User: What are the two sequences?

Model: The target is the C-terminal domain of Schizosaccharomyces pombe glutathione S-transferase omega-like 2: PSSLRTKIDELNDYFYDTVNNGVYKTGFATTAEAYEKNVRVVFQGLDRLEQVLKESKGPFLLGDHLTETDVRLYTTIVRFDPVYVQHFKCNIGTIRHNYPHINQWLKRLYWKHPAFHETTDFKHIKCHY

The starting binder is a nanobody, numbered sequentially along its chain: QVQLVESGGGLVQAGGSLRLSCAVSGRTSSIFIMGWFRQAPGKEREFVAGILAEIGGSYVADSAKGRFTISRDNAKNSVYLQMDSLKPEDTALYYCAAKAKDSSGPGFSLEAVNYWGQGTQVTVSS

The predicted pose of the binder on its target:
Amino acid sequence: PSSLRTKIDELNDYFYDTVNNGVYKTGFATTAEAYEKNVRVVFQGLDRLEQVLKESKGPFLLGDHLTETDVRLYTTIVRFDPVYVQHFKCNIGTIRHNYPHINQWLKRLYWKHPAFHETTDFKHIKCHY
Amino acid sequence: QVQLVESGGGLVQAGGSLRLSCAVSGRTSSIFIMGWFRQAPGKEREFVAGILAEIGGSYVADSAKGRFTISRDNAKNSVYLQMDSLKPEDTALYYCAAKAKDSSGPGFSLEAVNYWGQGTQVTVSS
């Protein structure tokens, strides 16, 4: 809904920088110093996402309504453990073990919302990595 | 084994453009990251741009951001570096690089790269 536009823009910008692009900043880091800096930013972003989902009044980031922020984050989070933790060494923690609210949110989107279920290809993701 | 062969280098005026190509052959399914490094005379080899071999996410070094674009063509097993708005400081030997899926070490450091091409010279005159 348009009433959420300002929050959507703020969360999109923050999570794009820290999570969506942050995994690439970490994976392409060319020095140990850059790696350390970038990986901490990724997990700061995940810490905030965990808190947002913990405090949400509904099944989505901003409550009862699915927004573009949920859709955008889903693409990175669904790949996080099998691709970014394993291959980019974004490994301070995992979604499965260290972020229960994010993990629950991911499962809800995949299993209860056909659009996400129909567009996620776990076999392709896992077979490549 | 994986083999990388660069092409497309040459002499260009400042402000001009070049497109580098890297043809990839061999066990291409083992590759996780492809990218470009460069080495100017008297300097260390440095990262320019990288791309995930299968899923397509890419990253460009700050010195080239907004000017260079990395892309791939899986049908041709090739990776490209489009270089626009070239400056004399872009003059260097440009190397194609690949990191295997089972490589040790984080990131795309020189130590993490498993395969290098021979390099192609880019010279930008003022």
């Amino acid at each position: 809904p348009s009433s959420l536009r300002t929050k959507i823009d703020e969360l999109n910008d923050y999570f794009y920088d820290t999570v969506n692009n942050g995994v690439y900043k970490t994976g392409f880091a060319t020095t140990a110093e850059a790696y350390e800096k970038n990986v901490r930013v990724v997990f700061q972003g995940l810490d905030r996402l965990e808190q947002v989902l913990k405090e949400s009044k509904g099944p989505f980031l901003l409550g009862d309504h699915l927004t573009e922020t949920d859709v955008r984050l889903y693409t990175t989070i669904v790949r996080f453990d099998p691709v970014y933790v394993q291959h980019f060494k974004c490994n301070i923690g995992t979604i499965r073990h260290n972020y229960p609210h994010i993990n629950q949110w991911l499962k809800r989107l995949y299993w209860k919302h056909p659009a996400f279920h129909e567009t996620t290809d776990f076999k392709h993701i896992k077979c490549h990595y | 084994q994986v083999q990388l062969v660069e092409s497309g280098g040459g002499l260009v005026q400042a402000g001009g453009s070049l497109r580098l190509s890297c043809a990839v052959s061999g066990r291409t399914s083992s590759i996780f990251i492809m990218g470009w490094f460069r080495q100017a005379p008297g300097k260390e080899r440095e990262f320019v741009a990288g791309i995930l071999a299968e899923i397509g996410g890419s990253y460009v070094a700050d010195s080239a951001k907004g000017r260079f674009t990395i892309s791939r063509d899986n049908a041709k097993n090739s990776v490209y570096l489009q270089m626009d708005s070239l400056k004399p400081e872009d003059t260097a030997l440009y190397y194609c690089a690949a990191k295997a899926k089972d490589s040790s070490g984080p990131g795309f450091s020189l130590e993490a790269v498993n395969y290098w091409g021979q390099g192609t010279q880019v010279t930008v005159s003022s």

User: Where is the site?

Model: It spans target residues Tyr24 to Thr31 and Tyr35, plus Arg79 and the stretch from Val83 to Lys89, mostly helical with adjoining loops. All structures and outcomes here are computed predictions, not laboratory measurements. The starting design has no reliable pose.

User: What does the binder's Ile51Leu do in CDR2?

Model: It ranks about the same, so the start remains the current lead. Neither version docks convincingly, leaving no contacts to compare.

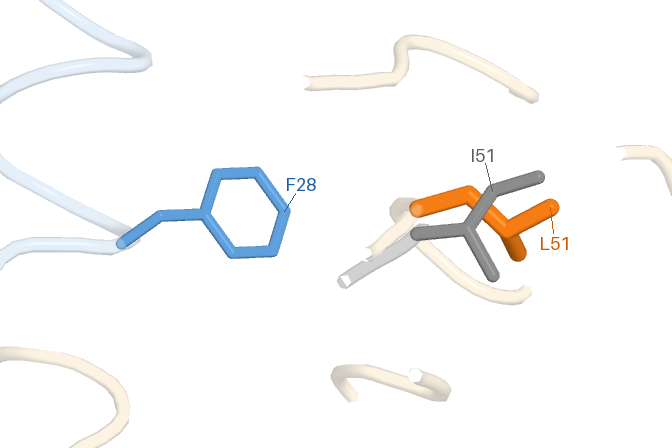
Ile51Leu near target Phe28, with the old side chain gray, the new one orange and target residues blue. Dashes in these pictures mark polar contacts in a single prediction; the text counts only contacts that most of the models share.

User: And Gly50Val, next door?

Model: Predicted affinity falls, and the mutation is dropped. Valine adds branched bulk, but without a trustworthy pose the cause is unclear.

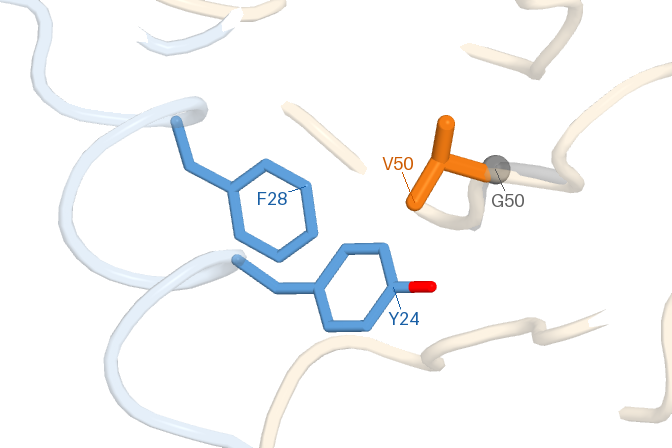
Gly50Val near target Tyr24 and Phe28, with the old binder laid onto the new pose.

User: What about Gly50Asp with Gly107Tyr in CDR3?

Model: The pair ranks worse and is discarded. Two flexible glycines go at once and the pose stays uncertain, so neither can be singled out.

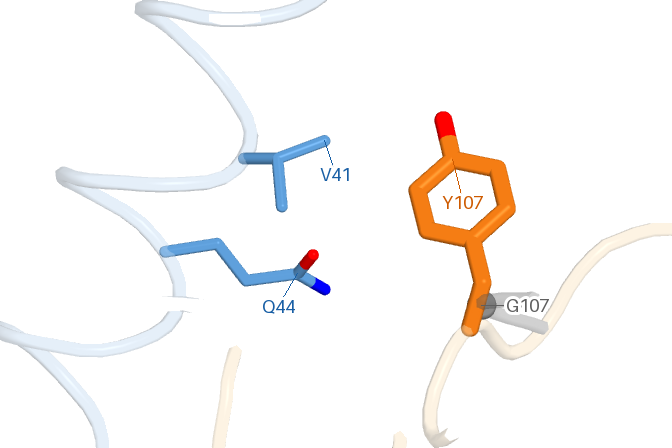
Gly107Tyr near target Val41 and Gln44, with the old binder laid onto the new pose.

User: How does Ile51Asn fare?

Model: Predicted affinity is essentially unchanged, as is the current lead. A polar side chain here settles the pose no more than leucine does.

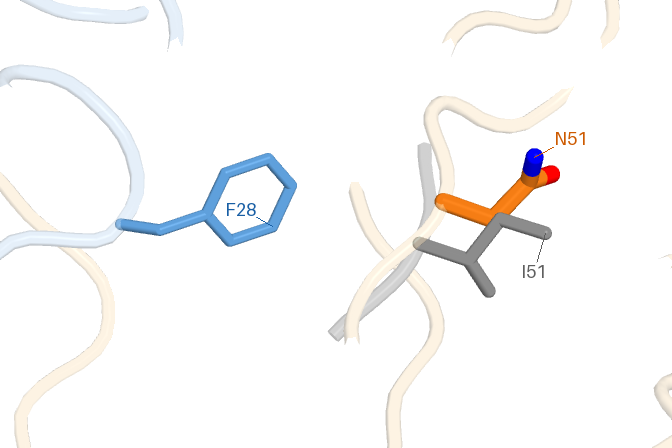
Ile51Asn near target Phe28.

User: And Lys101Arg with Phe108Gly, both in CDR3?

Model: They rank level with the start and are not kept. With docking still unresolved, this says little about either position.

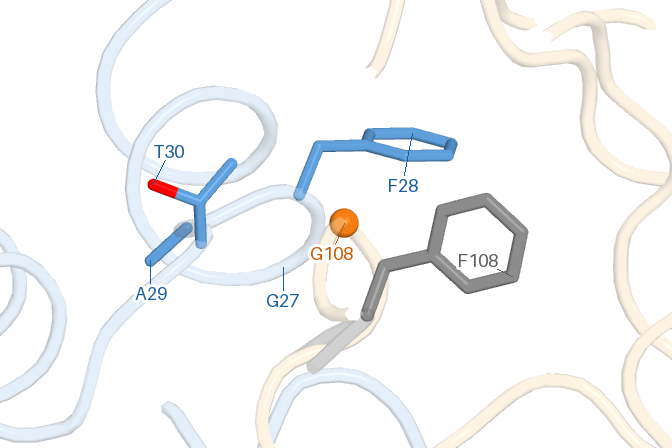
Phe108Gly near target Gly27, Phe28, Ala29 and Thr30.

User: What happens with Gly105Gln?

Model: It brings a large predicted gain and becomes the current lead. A credible pose appears, yet binder Gln105 only grazes target Lys89, too little to explain the change. Replacing glycine may restrict CDR3 to a shape that suits the site.

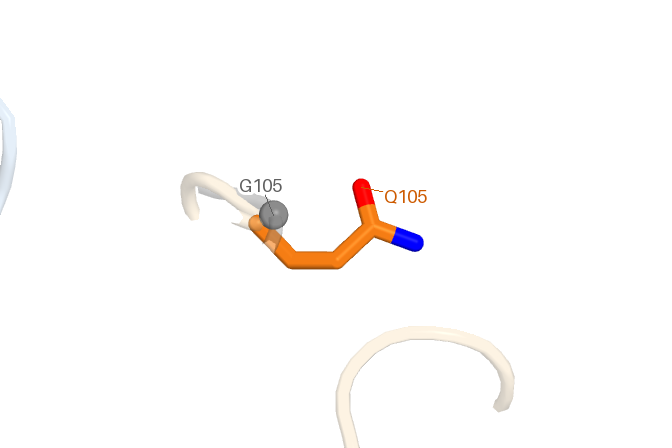
Gly105Gln, with no target residue close enough to draw.

User: What about Leu52Ile with Gly57Val in CDR2?

Model: Predicted affinity falls sharply, so both are dropped. In the current lead, binder Leu52 rests against target Tyr24 and Phe88, and binder Gly57 brushes Tyr24. The variant has no dependable pose. Either new side chain, branching close to the backbone, could fit poorly against these rings.

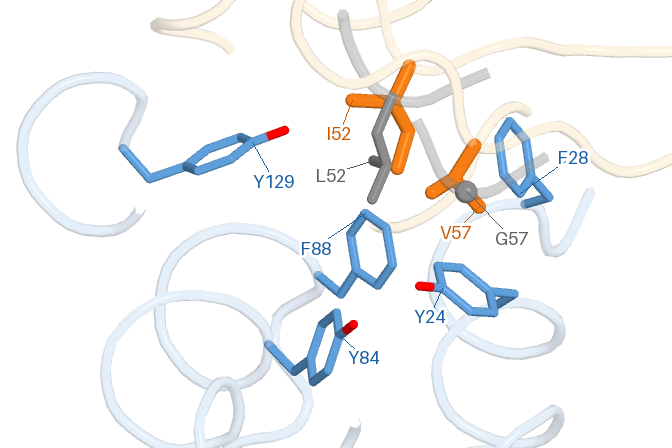
Leu52Ile and Gly57Val near target Tyr24, Phe28, Tyr84, Phe88 and Tyr129.

User: And Ala53Val with Glu54Leu?

Model: This ranks better, and both carry forward. Binder Glu54 only skims target Cys127, whereas Leu54 packs against target His128 and Tyr129. Binder Phe32 leaves target Phe88 for those same rings, and binder Ile55 also reaches Tyr129. Nonpolar packing plausibly helps, though Val53 may contribute despite having, like alanine, no lasting contact.

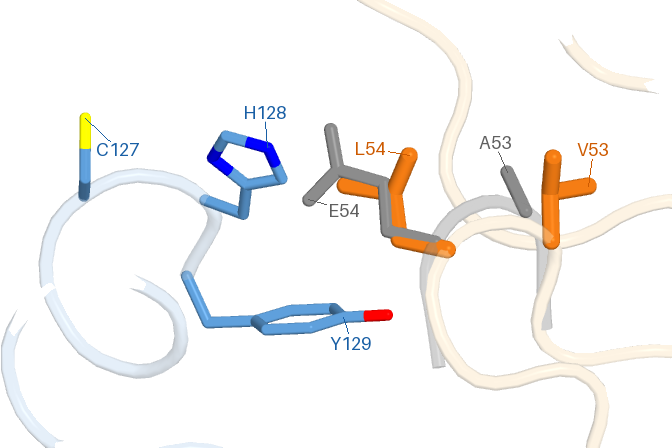
Glu54Leu and Ala53Val near target Cys127, His128 and Tyr129.

User: What does Leu54Glu with Ala100Leu do?

Model: The result is a predicted loss, and the current lead stays. Binder Glu54 packs against and hydrogen-bonds to target His128 but loses Tyr129. Binder Phe32 trades target His128 for Phe88, which binder Ile33 releases. The hydrogen bond may not repay the lost packing, or CDR3's Leu100, which has no stable target contact, may disturb its loop.

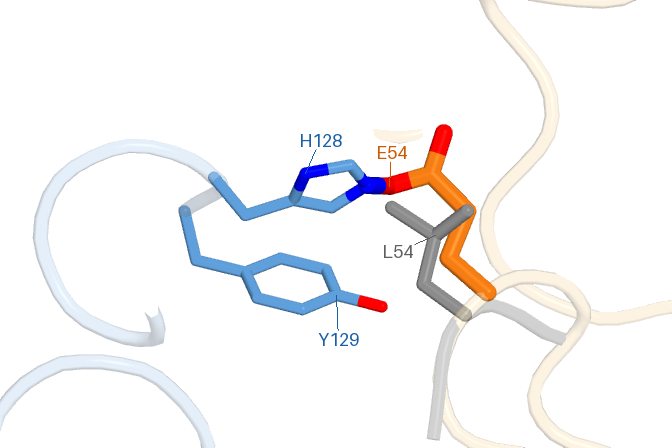
Leu54Glu near target His128 and Tyr129.

User: How about Ser29Phe in CDR1 with Ile51Leu?

Model: Predicted affinity rises, making this the current lead. Binder position 29 has no persistent contact before or after, and position 51 still just brushes target Phe28. Elsewhere, binder Leu52 gains target Tyr84 and His87, and binder Leu54 gains Val83, while binder Phe32 loses His87, His128 and Tyr129. The effect looks indirect, perhaps through resettled loops.

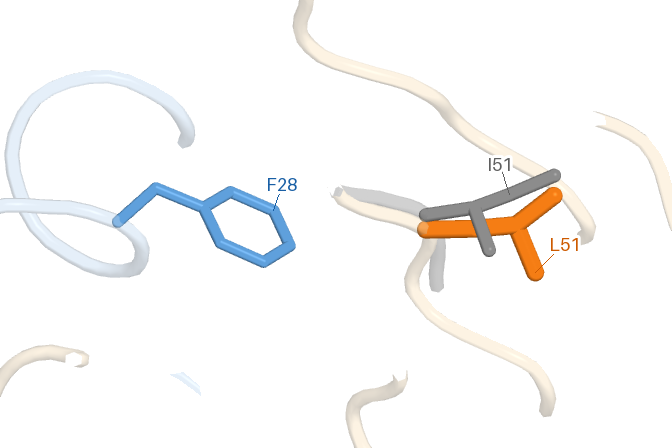
Ile51Leu near target Phe28.

User: What does Leu51Ile show?

Model: The ranking hardly moves, and Leu51 stays. Both side chains only graze target Phe28. Since this undoes half of the previous round, Ser29Phe probably accounts for that predicted gain.

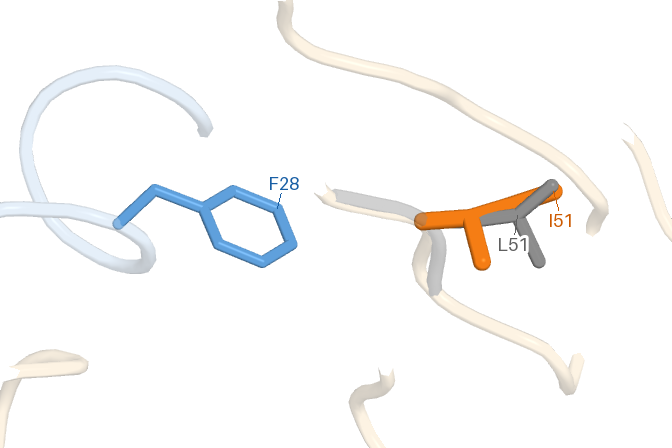
Leu51Ile near target Phe28.

User: And Gly50Leu?

Model: It ranks far worse and is dropped. Binder Gly50 sits just against target Phe28, and with leucine the pose becomes unreliable. There may be no room for a side chain, consistent with the earlier valine and aspartate variants.

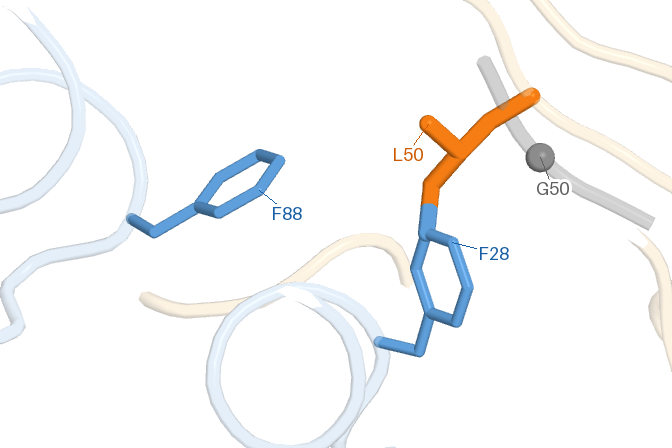
Gly50Leu near target Phe28 and Phe88.

User: What about Leu54Asp with Ala100Thr?

Model: Predicted affinity holds steady, and the current lead stands. Binder Leu54 packs against target Val83 and His87, while Asp54 merely brushes target His124. Binder Leu52 loses target Tyr84 and His87, and binder Ile55 loses Arg79. Binder Thr100 makes no lasting contact, but binder Lys101 gains a backbone hydrogen bond to target His87, which may compensate. Leucine at 54 therefore looks dispensable.

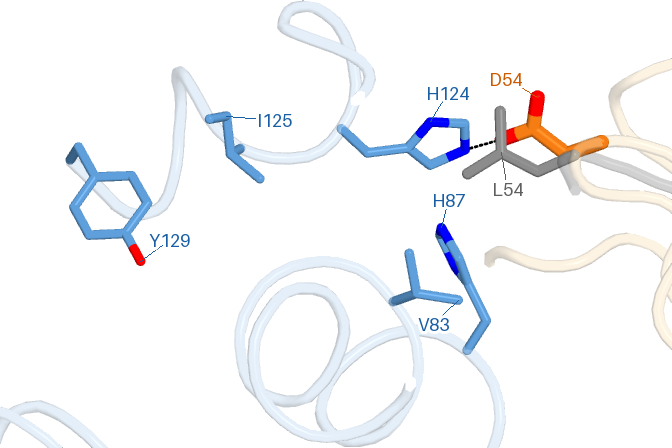
Leu54Asp near target Val83, His87, His124, Ile125 and Tyr129.

User: How does Gly107Phe do?

Model: It gives a large predicted loss and is rejected. Binder Gly107 lightly touches target Thr26, Gly27, Ala29 and Tyr35. Phenylalanine packs along target Ala29 to Ala32 and Tyr35, but binder Ser103 loses its backbone hydrogen bond to target Lys89, and binder Ile55 loses target Arg79. The ring probably displaces the loop, so added contact need not mean a better fit.

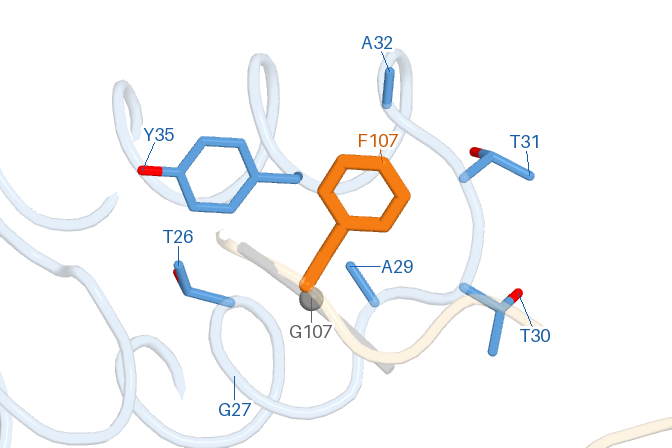
Gly107Phe near target Thr26, Gly27, Ala29, Thr30, Thr31, Ala32 and Tyr35.

User: And Leu54Tyr with Tyr59Thr in CDR2?

Model: Predicted affinity is much lower, and neither is kept. Binder Tyr59 covers target Tyr24, Lys25 and Phe28, while threonine keeps only Phe28. Binder Tyr54 leaves target Val83 and His87 for His128 and Tyr129, with a backbone hydrogen bond to the latter. Binder Leu52 and Ile55 both lose target Tyr84, though binder Phe32 gains His87, Phe88 and Tyr129. Losing Tyr59's broad ring is a plausible cause, but the mutations are not separated.

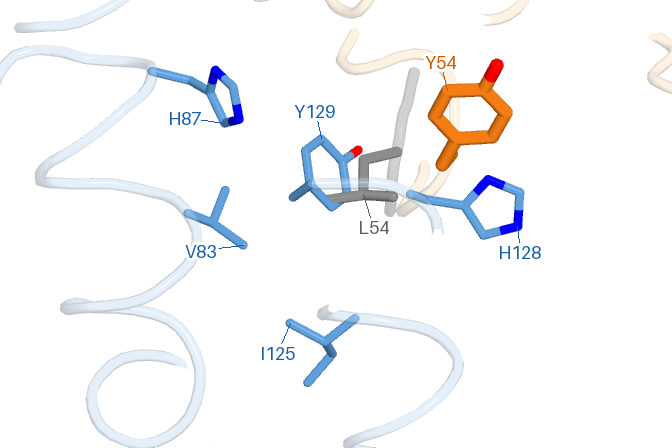
Leu54Tyr near target Val83, His87, Ile125, His128 and Tyr129.

User: What does Phe108Ser do?

Model: Predicted affinity falls steeply, leaving the current lead in place. Binder Phe108 packs against target Phe28 and forms a backbone-to-backbone hydrogen bond with target Ala29. With serine, no reliable pose remains, suggesting that the ring anchors CDR3. Its removal in round five probably goes unnoticed because that design has no settled pose to lose.

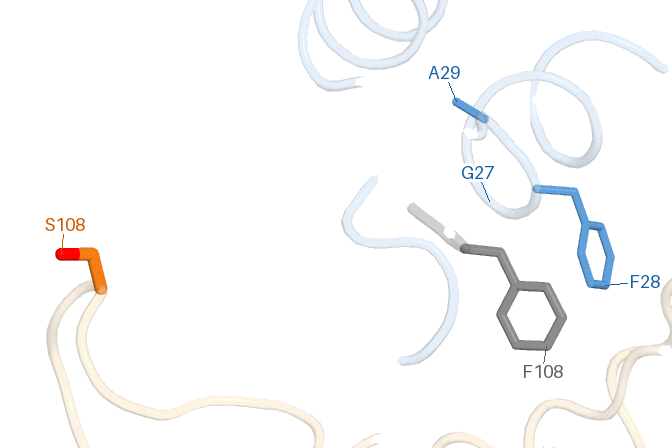
Phe108Ser near target Gly27, Phe28 and Ala29, with the variant laid onto the earlier design's pose.

User: And Ile33Asp in CDR1 with Gly107Arg?

Model: Together they rank far worse and are discarded. Binder Ile33 lies against target Phe28 and Phe88, and binder Gly107 skims the loop around target Ala29. The variant no longer docks convincingly. Burying a charge between rings or crowding position 107 could each be responsible.

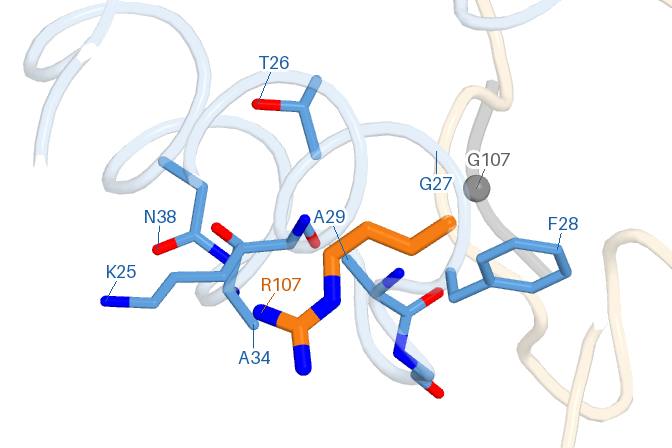
Gly107Arg near target Lys25 to Thr30, Ala34 and Asn38, with the variant laid onto the earlier design's pose.

User: Which design ranks best overall?

Model: The round ten design, carrying Ser29Phe, Ile51Leu, Ala53Val, Glu54Leu and Gly105Gln, ranks far better than the start and has a confidently predicted interface: QVQLVESGGGLVQAGGSLRLSCAVSGRTFSIFIMGWFRQAPGKEREFVAGLLVLIGGSYVADSAKGRFTISRDNAKNSVYLQMDSLKPEDTALYYCAAKAKDSSQPGFSLEAVNYWGQGTQVTVSS

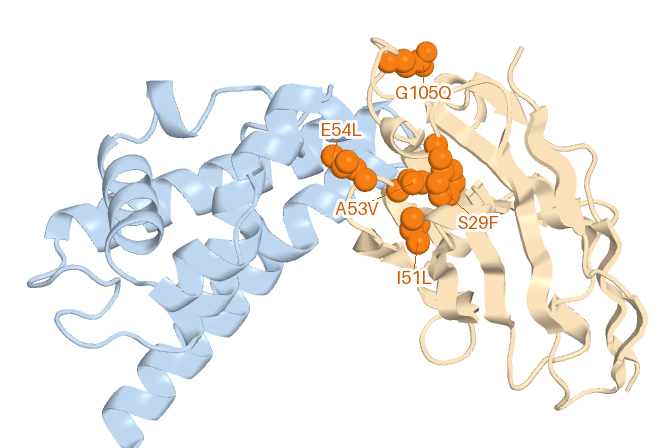
The final complex, with the target pale blue, the binder pale orange and side chains that differ from the start as orange spheres.

User: What does this target want from a binder?

Model: The predictions favor aromatic and aliphatic side chains around target Phe28, supplied by binder Ile33, framework Phe47, Tyr59 and Phe108, with Phe108 the best supported. Binder Leu52, Leu54 and Ile55 add nonpolar cover across target Arg79, Val83, Tyr84, His87 and Phe88, though position 54 has some latitude. In CDR3, Lys101 and Ser103 make backbone hydrogen bonds to target Lys89, Pro106 packs against target Tyr35 and Lys89, and Ser109 meets target Thr30.

They also favor glutamine at binder position 105 and probably phenylalanine at 29, apparently for loop shape, while position 51 is tolerant. They disfavor replacing binder Gly50 or Gly107 and shrinking Phe108. Less certainly, because the evidence comes from paired mutations, they argue against charging Ile33, shortening Tyr59, or placing beta-branched residues at 52 and 57.